Nanobody mutations against a putative NUDIX hydrolase

Target, a putative NUDIX hydrolase: MSVKNFVRVIIQNEKGELLVIFEKKWNCWVFPGGKIEPNEAPLEAAKREAFEETNLVIEDLEIVAEKVFSGKNQSCIGYLVKVNRYSGEVKNKELEKIADIKFKQIDYEFAVNRLFYAIEF

Starting nanobody, numbered sequentially along the chain: QVQLQESGGGLVQPGGSLRLSCAASGSVSRINSMGWYRQPPGKQREWVATILRDGEMIYADSVKGRFAISRDNAKNTVYLQMNDLKPEDTAVYYCNAIRGSTTSWGQGTQVTVSS

In silico complex, binder last:
């Protein structure tokens, strides 16, 4: 019924690798993220989802892309958020939904194009 | 679109083995990943294993070391080799395929492990 907007976050380590989670429901690696809650700004959702899923505290955030997705009855907006600073130790905090979390070497341009579809790496 | 057909289920004793097959047809060139899920009696469907386009394989903890996923690209078929089967592996097994933003599911195949 209601379709929520969503965020995905790009967290890059010193080696240039991107943080990805394997979501059991989607059967693939995706960027950390999720739906934006009512009265929540996209960057607030990015911080919340990153912490809830990966235990990382993210800062110095920048929306680098947005895309409208149209469904049968409604549309939603996906936001891609670049993270310029993060702290903490990666931990899988949603074991029921996430099978693994790791930094992977991924072509950034390729990963950005996949944000708004079911993601493959 | 992608159509999926599972086969290979059946009745097996504990400790036995089965190999499931999932044949994909239709728009198969854009499949991002294929995976196996299972629904035990009275429980929700749960993820079992995935094979990605680049060949990476990922398994649920409950099946690691006992199950092996593989793919034959010439036949557009993914397999699940299930060894050392246990009663708790009893479930309907479903194959799925992710193609872009679209998920396709098979009809399922019953696996029953009983003594």
């Amino acid at each position: 019924m209601s379709v929520k907007n969503f965020v995905r976050v790009i967290i890059q380590n010193e080696k240039g690798e991107l943080l990805v989670i394997f979501e059991k429901k989607w059967n693939c690696w995706v960027f950390p993220g999720g739906k934006i809650e009512p009265n929540e700004a996209p960057l607030e959702a990015a911080k919340r989802e990153a912490f809830e899923e990966t235990n990382l505290v993210i800062e110095d955030l920048e929306i680098v892309a947005e895309k409208v997705f149209s469904g049968k009855n409604q549309s939603c907006i996906g936001y891609l958020v670049k993270v310029n600073r993060y702290s903490g130790e990666v931990k899988n905090k949603e074991l029921e939904k996430i099978a693994d979390i790791k930094f992977k070497q991924i072509d950034y341009e390729f990963a950005v194009n996949r944000l708004f579809y079911a993601i493959e790496f | 679109q992608v159509q999926l057909q599972e086969s290979g289920g059946g009745l097996v004793q504990p400790g036995g083995s089965l190999r499931l097959s999932c044949a994909a047809s239709g728009s198969v060139s854009r499949i991002n990943s294929m995976g196996w899920y299972r629904q035990p009696p009275g429980k929700q469907r749960e993820w079992v294993a995935t094979i990605l386009r680049d060949g990476e394989m990922i398994y649920a903890d409950s099946v690691k070391g006992r199950f092996a996923i593989s793919r034959d690209n010439a036949k557009n078929t993914v397999y699940l080799q299930m060894n050392d089967l246990k009663p708790e592996d009893t479930a309907v097994y479903y194959c799925n395929a992710i193609r872009g933003s679209t998920t396709s599911w098979g009809q399922g195949t019953q696996v029953t492990v009983s003594s």

All structures and binding outcomes here are computed predictions, not measurements.

1. Binder I58 rests against target F22 and W29, and binder I98 against target W26 and N27. Does I58→L/I98→V retain, exceed or fall short of the starting design's predicted binding? It exceeds it and becomes the working design. L58 keeps both aromatic partners, V98 keeps only target N27, and binder N96 now also packs against N27. The reshaped hydrophobic side chains may fit better, though neither mutation can be credited alone.

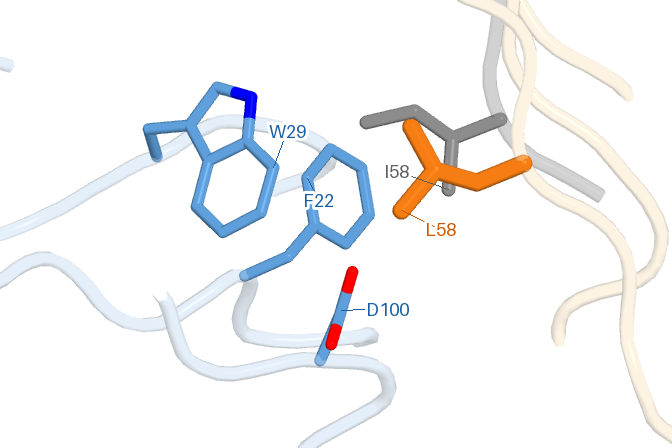
I58→L beside target F22, W29 and D100, with the old side chain gray, the new one orange and target residues blue. Throughout, dashed lines are the polar contacts of just the one model drawn; some don't hold up in repeat predictions, and the text doesn't count them.

2. Binder G35 grazes target N27, D54 forms a salt bridge with target K104, L58 lies against target F22 and W29, and S101 has no steady partner. Would G35→W/D54→N/L58→F/S101→A be worth keeping? No, predicted binding declines sharply. The variant cannot be placed confidently on the target, perhaps because the new rings at 35 and 58 crowd the interface.

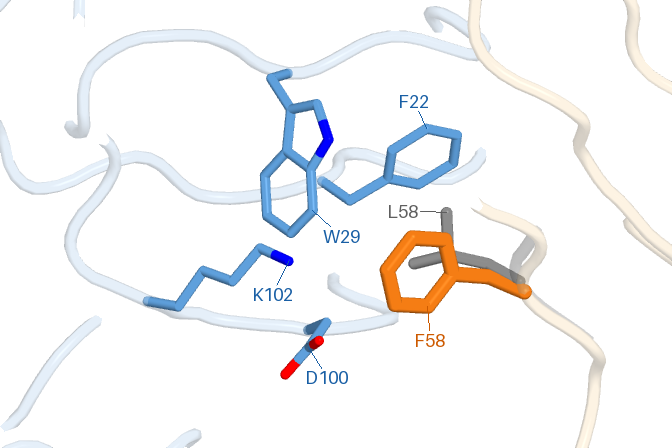
L58→F overlaid on the working design's pose, with target F22, W29, D100 and K102.

3. Binder M34 only brushes target N27, and S101 makes no lasting contact. Can M34→F/S101→A be regarded as beneficial for engaging the target? No, it is predicted to be inconsequential and is not carried forward. F34 still brushes N27 and A101 just reaches target R114, probably too lightly to matter. The salt bridge from binder D54 to target K104 disappears, suggesting that it is dispensable.

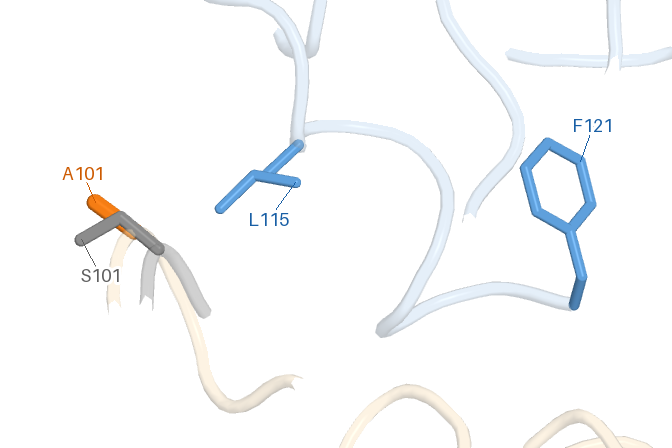
S101→A with target L115 and F121.

4. Binder S33 hydrogen-bonds to the backbone of target N27, while L52 leans on target W29. Does S33→Y/L52→F match, surpass or fall below the working design's modelled binding? It falls far below, and no reliable pose emerges. Tyrosine carries its hydroxyl much farther out than serine does, so it probably cannot make the same close bond, and F52 may add crowding.

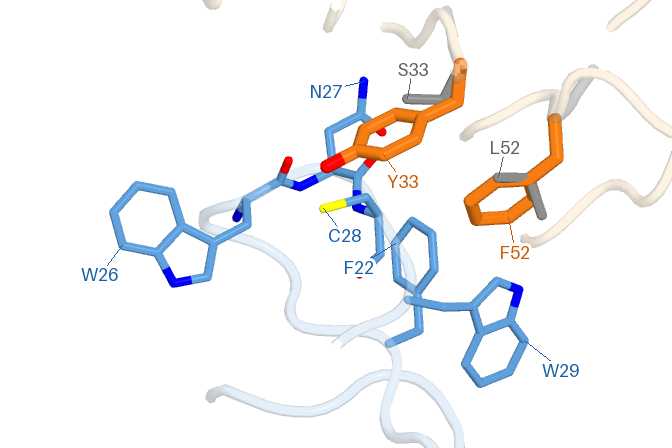
S33→Y/L52→F superimposed on the working design's pose, near target F22, W26, N27 and W29.

5. Binder E56 packs against and hydrogen-bonds to target W29, and forms salt bridges with target K102 and K104 despite the like charge of nearby D100. Binder N96 touches and hydrogen-bonds to target N27. If E56→I/N96→S were adopted, would it be worth keeping? No, computed binding drops steeply, leaving the pose uncertain. Isoleucine cannot pair with lysines, and serine may be too short to reach N27.

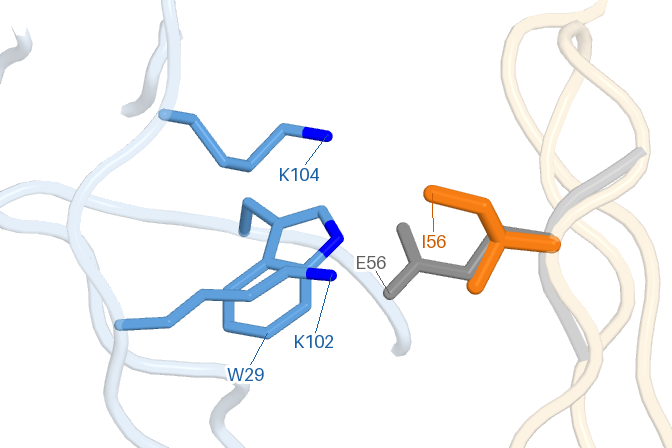
E56→I laid onto the working design's pose, with target W29, K102 and K104.

6. Binder T50 meets target F22 and hydrogen-bonds to N27, L52 touches target W29, E56 engages target W29, K102 and K104, and G100 skims target E120. Is T50→N/L52→I/E56→Y/G100→Y beneficial? No, it is predicted to be highly detrimental. No dependable structure results, but losing the charge at 56 again is a plausible cause, as is losing threonine's methyl group at 50.

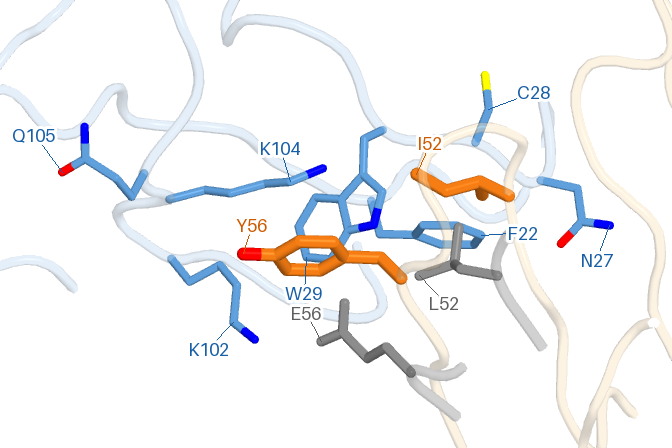
L52→I/E56→Y among target F22, N27, W29, K102 and K104.

7. Binder G35 lightly touches target N27, E56 holds target W29, K102 and K104, L58 covers target F22 and W29, and S101 lacks a stable contact. Does G35→Q/E56→D/L58→A/S101→R retain, exceed or fall short of the working design's predicted binding? It falls far short, without a trustworthy pose. Aspartate preserves the charge but shortens the reach, and alanine probably leaves a gap over the aromatic rings.

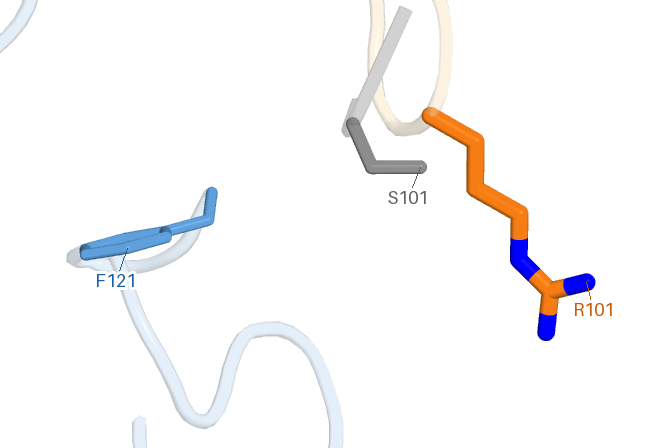
S101→R overlaid on the working design's pose, with target F121.

8. Binder R30 and S101 have no steady partners, D54 pairs with target K104, and V98 sits against target N27. Would R30→G/D54→N/V98→I/S101→W be worth adopting? No, modelled binding declines greatly. W101 packs against target Y117 and I98 against N27, while G30 and N54 make no stable contact. Binder L52 shifts from target W29 to F22, and binder N96 loses its packing on N27. These disturbances may outweigh the new contact. The lost salt bridge seems an insufficient explanation, since round 3 tolerates that loss.

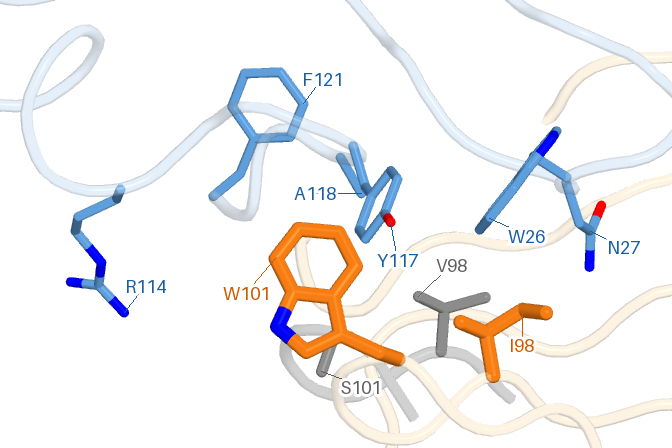
V98→I/S101→W with target W26, N27, R114, Y117 and F121.

9. Binder N32 has no consistent contact, whereas L58 nestles against target F22 and W29. Can N32→V/L58→Y be regarded as helpful? No, it is expected to harm binding severely, and its placement is unresolved. Together with round 2, this hints that an aromatic ring is too bulky at 58, although neither round isolates that mutation.

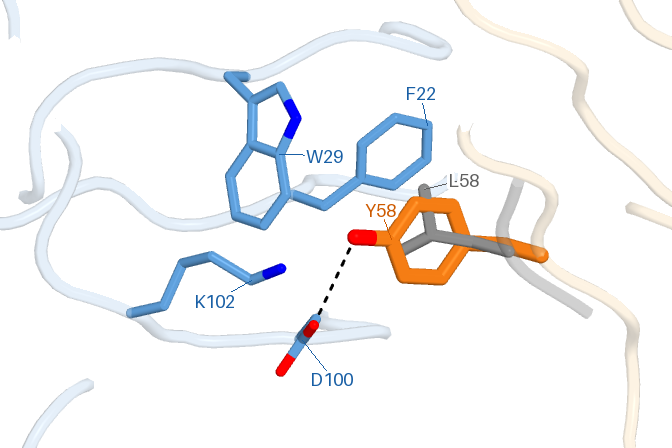
L58→Y beside target F22, W29, D100 and K102.

10. Binder S33 and N96 both hydrogen-bond to target N27, and N96 also packs against it. Does S33→Y/N96→Y keep, improve or weaken the working design's predicted binding? It weakens it drastically, and no convincing pose is found. Large rings probably cannot fit where the small polar side chains approach N27.

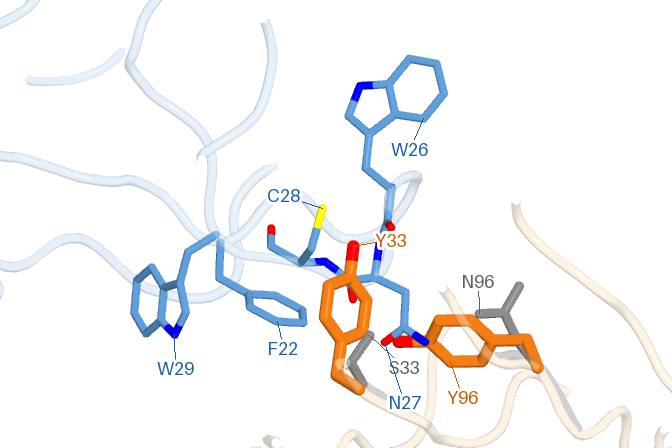
S33→Y/N96→Y superimposed on the working design's pose, around target F22, W26, N27 and W29.

11. Binder S33 bonds to the backbone of target N27, G35 and G100 graze target N27 and E120 respectively, and R30 has no steady partner. Would R30→W/S33→Y/G35→N/G100→P be worth keeping? No, computed binding is much poorer, with no settled pose. Tyrosine at 33 is again a suspect, and proline may also distort the binder's CDR3 loop.

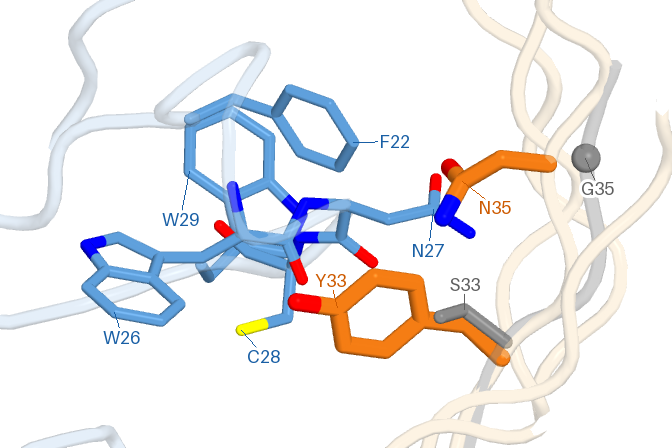
S33→Y/G35→N laid onto the working design's pose, near target F22, W26, N27 and W29.

12. Binder R30, N32, S101 and T103 all lack steady target contacts. Can R30→G/N32→D/S101→I/T103→Q be regarded as beneficial? Yes, it improves predicted binding and becomes the working design. D32 forms a salt bridge with target R114, and I101 packs against target Y117. Q103 hydrogen-bonds to the backbone of target K25 and W26 and rests on W26, while G30 remains unengaged. The gain probably comes from adding complementary contacts while preserving the central ones, though each mutation's share is unknown.

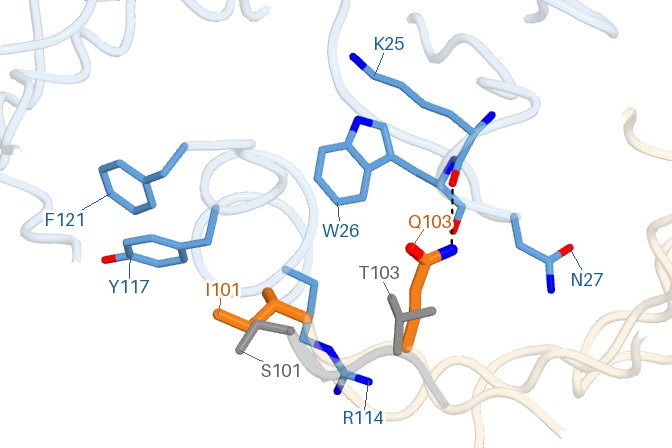
S101→I/T103→Q with target K25, W26, R114 and Y117.

13. Binder L52 lies on target W29, and N96 packs against and hydrogen-bonds to target N27. Does L52→R/N96→D retain, exceed or fall short of the new working design's modelled binding? It falls far short and cannot be positioned reliably. Both mutations introduce charges that may be costly to bury, and aspartate lacks asparagine's side-chain hydrogen-bond donor.

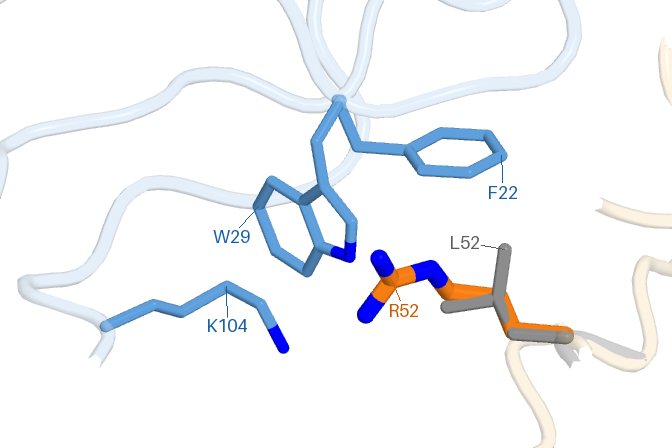
L52→R overlaid on the working design's pose, with target F22, W29 and K104.

14. Binder D32 pairs with target R114, which binder G100 just reaches, while G35 brushes target N27 and L52 contacts target W29. If D32→A/G35→H/L52→W/G100→V were adopted, would it be worth keeping? No, predicted binding falls steeply, and the pose is unclear. Alanine cannot form the salt bridge, and the larger side chains elsewhere may obstruct a close approach.

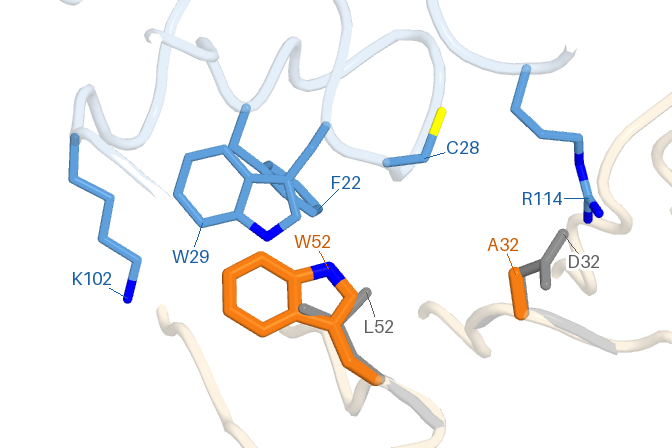
D32→A/L52→W superimposed on the working design's pose, with target F22, W29, K102 and R114.

15. D32→S/G35→N/L52→N/G100→S puts small polar residues at the same binder positions, which face target R114, N27 and W29. Is this beneficial for engaging the target? No, it is computed to be strongly detrimental, with no credible pose. Bulk is a less likely explanation here. As in round 14, the variant gives up the charge at 32, the glycines and the leucine at 52, any of which may matter.

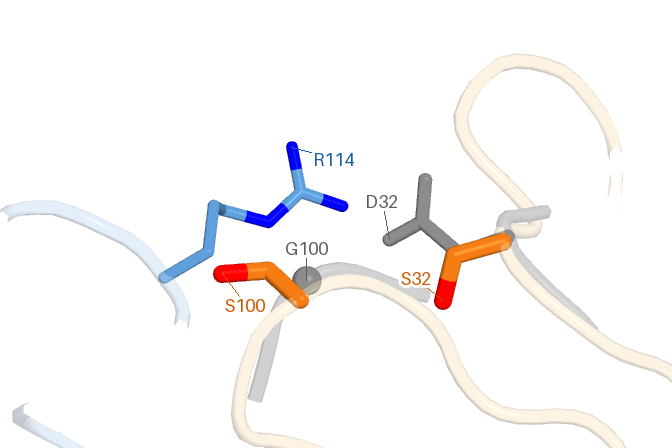
D32→S/G100→S laid onto the working design's pose, beside target R114.

16. Binder D32 pairs with target R114, E56 engages target W29, K102 and K104, L58 meets target F22 and W29, and I101 rests on target Y117. Does D32→S/E56→N/L58→S/I101→A match, surpass or fall below the working design's predicted binding? It falls far below, and its placement is uncertain. Removing both acids and trimming both hydrophobic side chains probably strips away salt bridges and packing together.

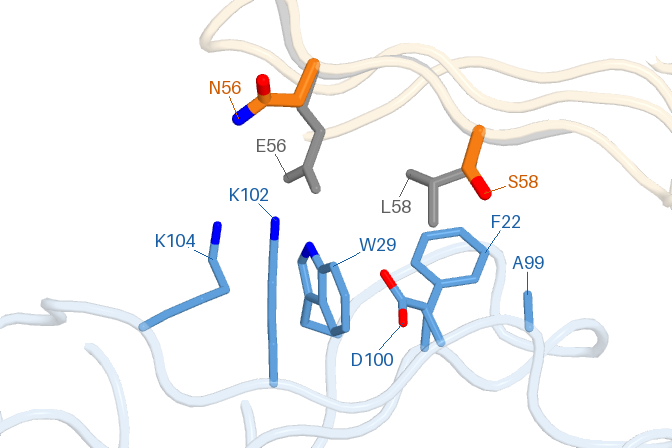
E56→N/L58→S overlaid on the working design's pose, with target F22, W29, K102 and K104.

The best design combines rounds 1 and 12, carrying R30→G/N32→D/I58→L/I98→V/S101→I/T103→Q. It has a confidently modelled interface and is predicted to bind far better than the starting nanobody.

Final sequence: QVQLQESGGGLVQPGGSLRLSCAASGSVSGIDSMGWYRQPPGKQREWVATILRDGEMLYADSVKGRFAISRDNAKNTVYLQMNDLKPEDTAVYYCNAVRGITQSWGQGTQVTVSS

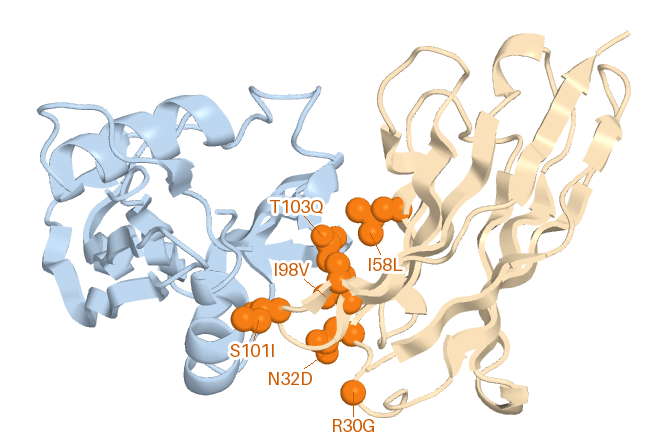
The final complex, with the target pale blue, the binder pale orange and side chains that differ from the start as orange spheres.

The predictions favor a binder that surrounds target N27 with compact side chains: S33, T50 and N96 for hydrogen bonds, and V98 for packing. In the binder's framework, Y37 bonds to the backbone of target K24 and N27, and W47 covers target F22, K24 and A99. Leucines at binder positions 52 and 58 suit the aromatic surface around target W29, while binder E56 supplies the charge and reach for target K102 and K104. Further contacts are favored as a group: an acid at 32 for target R114, an aliphatic side chain at 101 for target Y117, and glutamine at 103 for the backbone of target K25 and W26.

The predictions disfavor variants with aromatic rings at binder positions 33, 52, 58 or 96, new charges at 52 and 96, or replacements for G35, E56, G100 or the acquired D32. Every round combines mutations, so these cautions describe patterns and do not establish the effect of any single residue.